# Designing a minibinder for an Hpt domain-containing protein

The target is an Hpt domain-containing protein from Eggerthellaceae.

Target sequence: MDMQAFYQSVQADLNDVLALYKTPERVHKYVRSALHDKAFRLLDDAMARKDWVAGFKQAHTVKGMCQNLCLGIFTEKVIDLVECLRGGNPDEEEALRAYDRVRQEHLRLLDLEEALS

Starting binder: SEEREEEFEKLFEEAQEIFKKQEEKGEFSDEAFRKLMRLFFKIGEIPNDEDFREFLKFLVEVNKKVEEFGDYSAAFLVKNFIDEVEEDIEENQ

Modelled complex:
């Protein structure tokens, strides 16, 4: 699997990202860094405690990284979670479902990134 | 070559001007930051061992200011590029 296939899996176009990043190698390095960023662990911790304010902060950081890397449907799922948590008083069931969608896609992308080499 | 050195200096000065203006405003607009990153990637493509150390010092200053402004997604990009430049310096020793 290469970076073009990776981007296709999130319904995005690697060529749009290359306009800024120049090379697939840089895109891969930055994607790897983003997927392993501590914000994901901090998000997981916040959601487990139902600390919606801390969760919003971490989800917002993840959103920024995803937007910078144009991660397609993953970005959309993160945006959904951010908007659900905004204000610090979400519907709990909706928040946990939005988070689960983000977590499942994150794990999928970690597996795909590991297969890249 | 003299063309590469002139290009490096021109791009570096342009990046410094953008940074100074945003620092004076107390924030980085998305447009200004995107332009800054584009300059960083161009500068990094120009081989210049000694000037890269001065460039690295500038990148660290940029990262510090971006973090002070609370823009952690921007800090993410700058930090990754700093790692890139540090690796290039180490590999060329």

All structures and binding outcomes here are computational predictions, and none has been measured.

## Helix 2 and its surroundings

The first trial makes Arg34→His/Phe81→Met in the binder. Arg34 grazes the target's Leu20, while Phe81 has a backbone hydrogen bond to target Tyr30. Predicted engagement falls far below that of the starting design, which remains the reference. No reliable pose emerges, and neither substitution can be blamed alone.

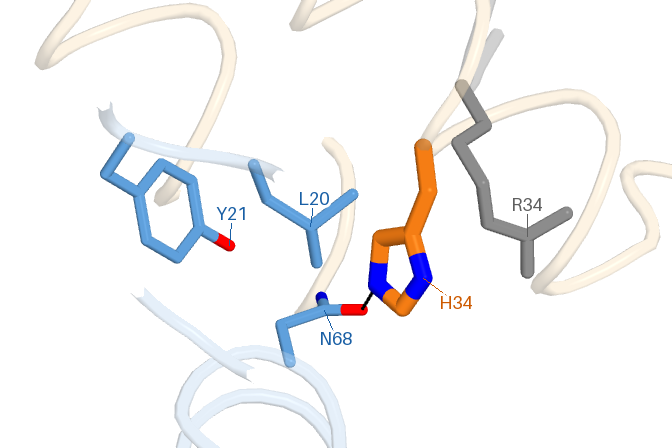
Arg34→His near target Leu20, Tyr21 and Asn68, with the old side chain in gray, the new one in orange and the target's residues in blue. The close-ups each come from a single predicted structure, whose polar contacts are dashed; some don't hold up in repeat predictions, and the text doesn't count them.

Lys42→Asp/Phe55→Leu changes two binder residues without steady target contacts. The pair improves predicted binding and becomes the reference. Asp42 forms a salt bridge with target Lys22, while Leu55 stays out of contact. Turning a positive charge negative beside a lysine is the likely benefit, though the two effects are not separated.

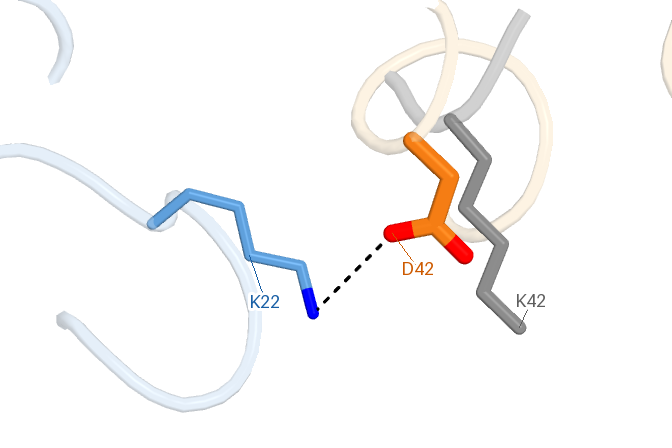
Lys42→Asp with target Lys22.

## Along helix 4

Next comes Phe76→Val/Glu84→Ile. The binder's Phe76 rests against target Ser33, Ala34, Met65 and Leu69; Glu84 salt-bridges to Arg26, lies against Lys29 and hydrogen-bonds to Tyr30. The modelled complex is far less stable, with no dependable pose. Losing both a broad hydrophobic contact and a charge pair may be too much.

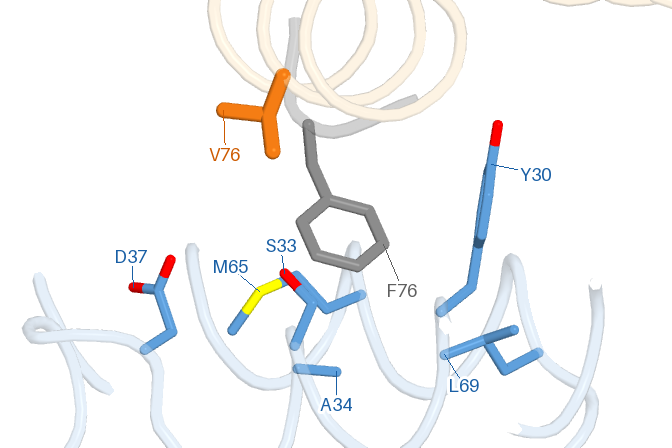
Phe76→Val, overlaid on the earlier pose, with target Ser33, Ala34, Met65 and Leu69.

Ser73→Glu replaces a small binder residue that sits against target Gly64 and makes a backbone hydrogen bond to Asn68. This variant shows greatly reduced predicted binding and cannot be placed confidently. A surface this close to the target's backbone probably has no room for a long, charged side chain.

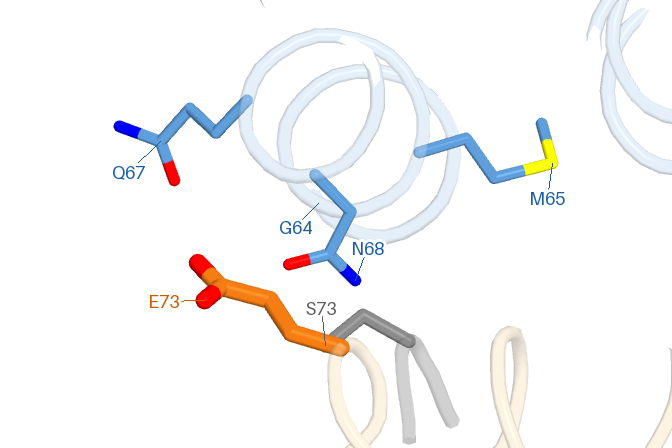
Ser73→Glu with target Gly64, Met65, Gln67 and Asn68.

Phe76→Leu/Glu84→Asp shrinks the binder's contacts with the Met65 patch and with Arg26, keeping one hydrophobic and the other acidic. The pair hurts predicted binding badly. Without a trustworthy pose, there are no contacts to explain why.

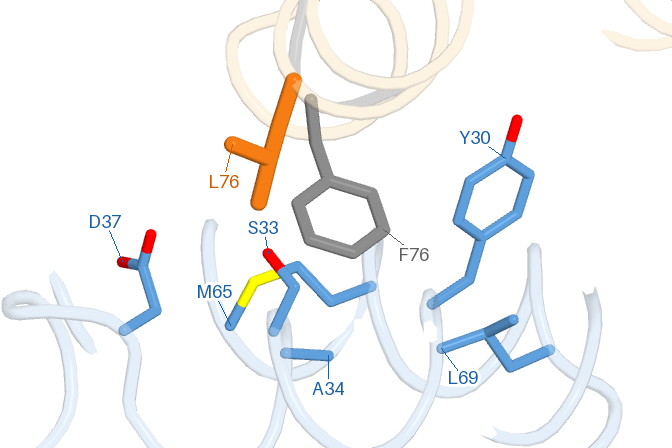
Phe76→Leu with target Ser33, Ala34, Met65 and Leu69.

Phe81→Leu alters the binder residue whose backbone bonds to target Tyr30. The computed verdict is strongly destabilizing. Leu81 only brushes Tyr30 and the bond disappears, although binder Met37 gains contact with Leu20. Since that bond uses the backbone, the phenyl ring may help indirectly by holding the helix in position.

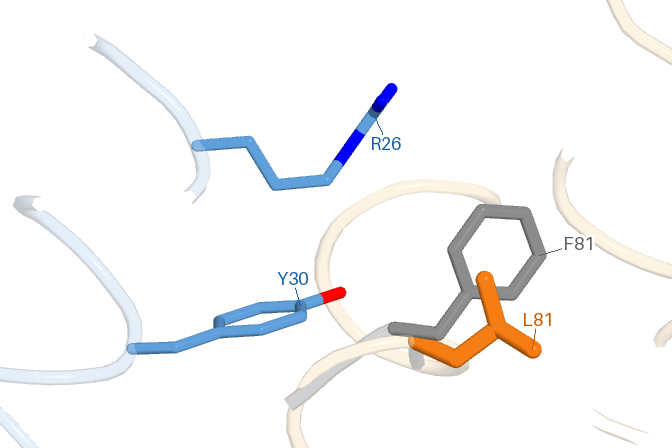
Phe81→Leu with target Arg26 and Tyr30.

Glu84→Ala removes the binder carboxylate that meets target Arg26 and Tyr30. Predicted engagement drops sharply. Ala84 hardly reaches either residue, and the pose shifts. Binder Glu87 picks up Arg26, among other new contacts, but Phe41 loses Tyr30, Leu77 loses Tyr21 and Ser73 loses its bond to Asn68. The acid at 84 appears to anchor the whole arrangement.

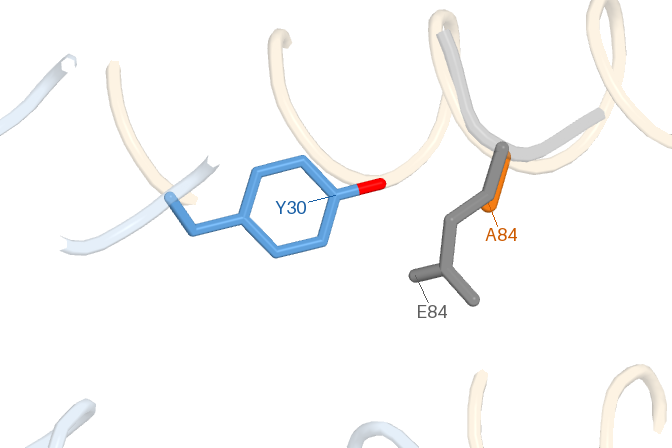
Glu84→Ala with target Tyr30, the old binder overlaid on the new pose.

Phe76→Ala/Asn80→His changes the binder's ring on the Met65 patch and an asparagine that lies against target Tyr30 and hydrogen-bonds to Ser33. Together they are a major setback for predicted binding, leaving no credible pose. Alanine probably leaves the patch uncovered, but histidine could contribute too.

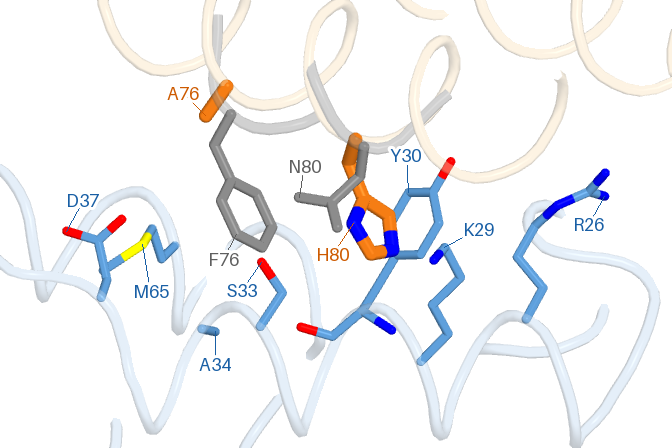
Phe76→Ala/Asn80→His, overlaid on the earlier pose, with target Tyr30, Ser33, Ala34 and Met65.

## The loop after helix 2

Pro47→Ala changes a binder loop residue with no steady target contact. The modelled complex becomes more stable, and this design is the new reference. Ala47 makes no steady contact either, but binder Phe41 and Glu45 now both lie against target Lys22. Removing proline's backbone constraint may let the end of helix 2 settle closer.

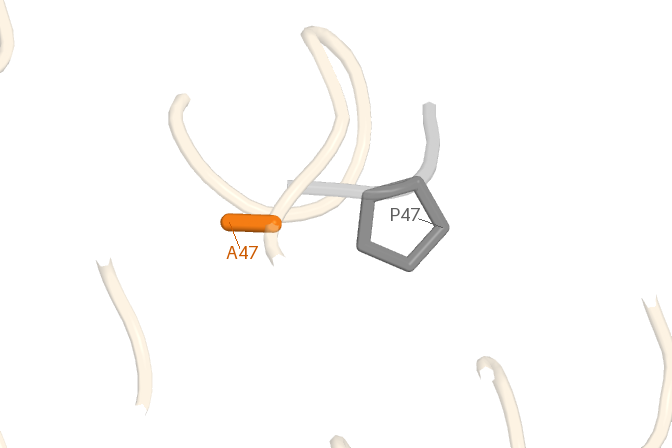
Pro47→Ala, with the old binder overlaid on the new pose and no target residue near enough to draw.

## Around the target's Tyr30

In Leu77→Gln/Asp83→Glu, the binder's original leucine nestles against target Tyr21, Tyr30 and Asn68, while Asp83 just skims Lys29. The variant shows reduced predicted binding. Gln77 hydrogen-bonds to Tyr21 and retains Asn68 but loses Tyr30; Glu83 stays peripheral. A polar amide is probably a poor exchange for hydrophobic packing between two tyrosines.

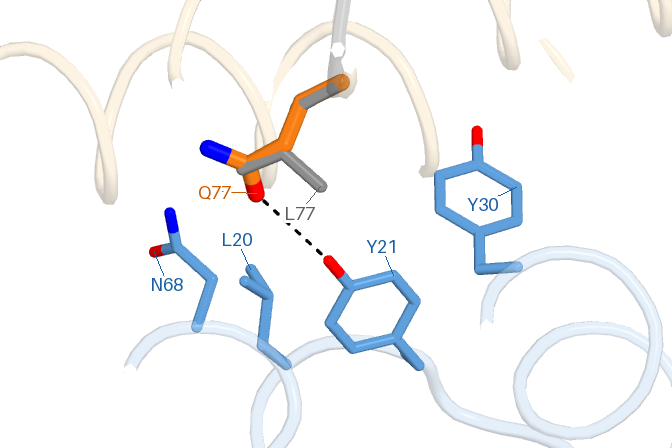
Leu77→Gln with target Tyr21, Tyr30 and Asn68.

Ser73→Ala/Glu84→Asp follows. In the current reference, binder Ser73 touches target Gly64 and Met65, and Glu84 pairs with Arg26 while lying against Lys29 and Tyr30. The combination helps predicted binding and takes over as the reference. Ala73 keeps Gly64, while Asp84 salt-bridges to both Arg26 and Lys29 and hydrogen-bonds to Tyr30. The shorter acid seems well placed here, though alanine, which favors helices, may share the credit.

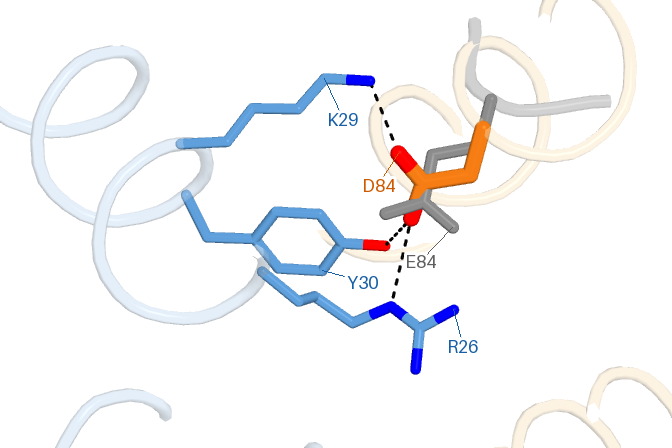
Glu84→Asp with target Arg26, Lys29 and Tyr30.

Phe76→Leu/Leu77→Ile changes neighboring binder residues, one on the Met65 patch and one against the tyrosines. The computed verdict is roughly neutral, and the reference stands. Leu76 keeps Ala34 and Met65 but loses Ser33 and Leu69, Ile77 preserves all three of leucine's contacts, and binder Met37 gains Leu20 and Tyr21. Leu76 and Asp84 thus coexist here despite their earlier poor showing together, so the surrounding sequence seems to matter.

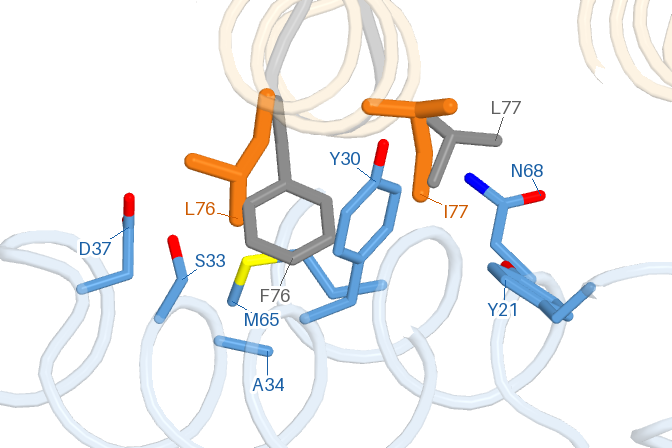
Phe76→Leu/Leu77→Ile with target Tyr21, Tyr30, Ala34, Met65 and Asn68.

Glu68→Gly/Asp84→Glu changes a binder helix 3 residue without steady target contact and lengthens the acid that bridges Arg26 and Lys29. Predicted engagement declines. Glu84 keeps the Arg26 salt bridge but loses the one to Lys29 and the hydrogen bond to Tyr30. That fits a preference for aspartate, although glycine could also loosen helix 3.

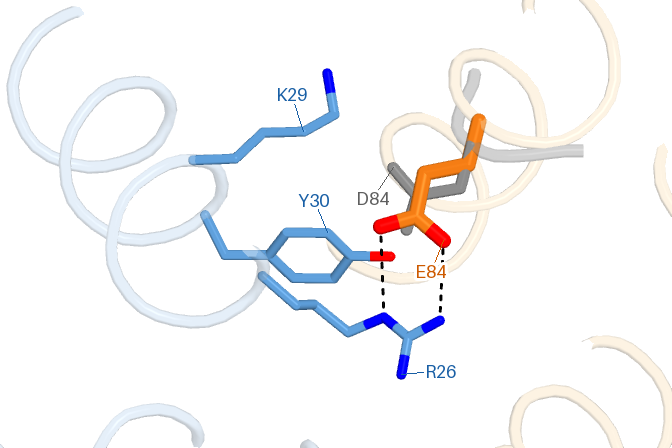
Asp84→Glu with target Arg26, Lys29 and Tyr30.

## The aromatic contacts and their neighbors

Phe41→Trp/Phe76→Arg replaces two binder rings: Phe41 spans target Leu20, Tyr21, Lys22, Arg26 and Tyr30, and Phe76 covers the Met65 patch. The pair is a severe setback for predicted binding. Trp41 keeps all but Lys22. Arg76 retains Met65 and salt-bridges to Asp37, but gives up Ser33, Ala34 and Leu69. Binder Arg38 also loses Leu20, and Phe81 its bond to Tyr30. The new charge pair apparently cannot offset the lost packing, and tryptophan's bulk may add strain.

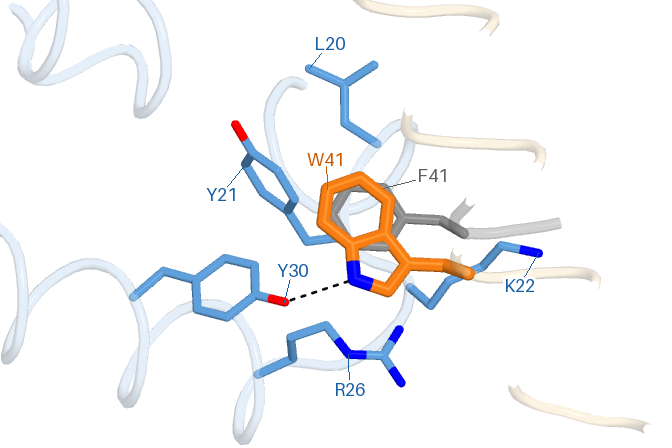
Phe41→Trp with target Leu20, Tyr21, Lys22, Arg26 and Tyr30.

Asn80→Leu removes the binder amide that touches target Tyr30 and hydrogen-bonds to Ser33. The modelled complex is about equally stable, so the reference keeps Asn80. Leucine lies against both residues, while binder Phe76 loses Leu69. Nonpolar contact seems able to stand in for this hydrogen bond.

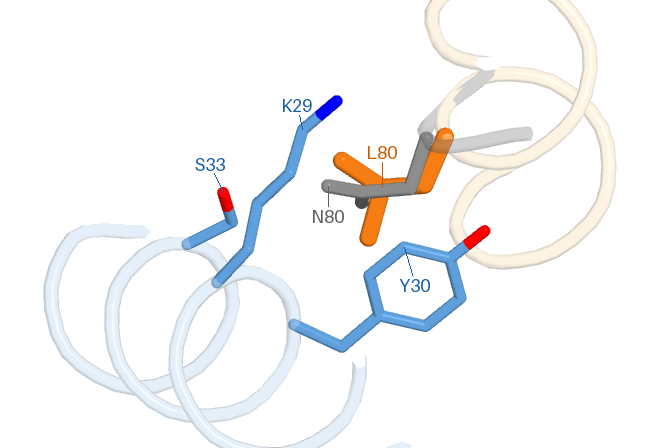
Asn80→Leu with target Lys29, Tyr30 and Ser33.

Glu45→Val/Phe81→Met changes the binder residue beside target Lys22 and the one whose backbone bonds to Tyr30. The variant shows weaker predicted binding. Both contacts survive, and binder Met37 and Asn80 gain a Leu20 contact and a backbone bond to Tyr30, respectively, so the contacts do not explain the decline. Losing a negative charge near Lys22 or the ring's support at 81 might.

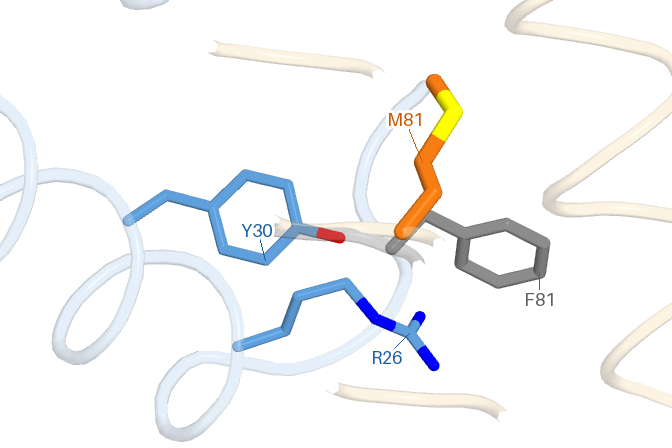
Phe81→Met with target Arg26 and Tyr30.

## The charged end of helix 4

Asp84→Ala/Glu87→Asp removes the binder acid that engages target Arg26, Lys29 and Tyr30, and shortens a second one paired with Lys29. This hurts predicted binding heavily, and no convincing pose remains. The result echoes the earlier alanine at 84, though Asp87 may add to the loss.

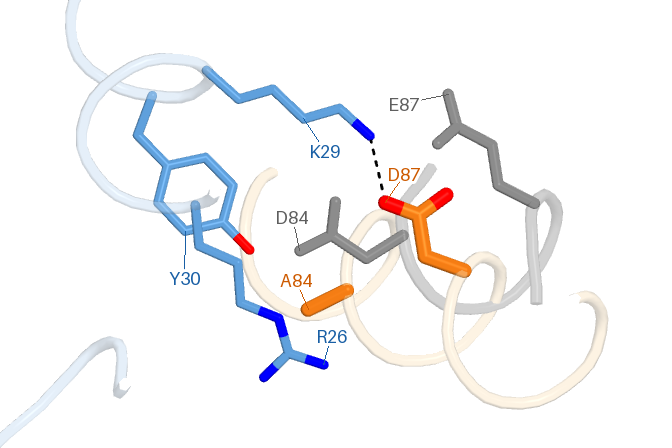
Asp84→Ala/Glu87→Asp with target Arg26, Lys29 and Tyr30.

## What this target wants

The best design carries Lys42→Asp/Pro47→Ala/Phe55→Leu/Ser73→Ala/Glu84→Asp. Its predicted binding is far better than the starting design's, and its interface is modelled with confidence.

Final binder: SEEREEEFEKLFEEAQEIFKKQEEKGEFSDEAFRKLMRLFFDIGEIANDEDFRELLKFLVEVNKKVEEFGDYAAAFLVKNFIDDVEEDIEENQ

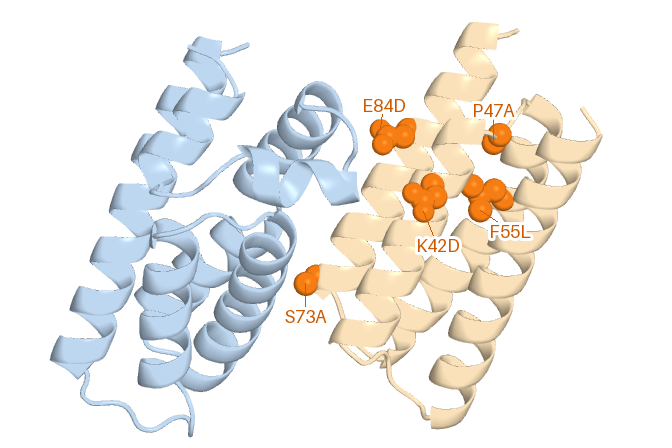
The final complex, with the target in pale blue, the binder in pale orange and side chains that differ from the start as orange spheres.

The predictions favor a hydrophobic center on binder helices 2 and 4. Phe41 and a leucine or isoleucine at 77 meet target Tyr21 and Tyr30, while Phe76 covers the Met65 patch, where leucine can serve in some contexts. Phe81 seems to support the backbone bond to Tyr30. Position 73 should stay small against Gly64, and position 80 accepts asparagine or leucine.

Around that center, the models favor acids facing the target's positive charges: Asp42 and Glu45 near Lys22, Glu87 near Lys29, and above all an acid at 84, preferably aspartate, between Arg26 and Lys29. In the binder's loop, alanine is preferred to proline at 47.

The clearest things to avoid, according to the predictions, are glutamate at 73, leucine at 81 and loss of the acid at 84. Paired substitutions also caution against small or charged residues at 76 and a polar one at 77.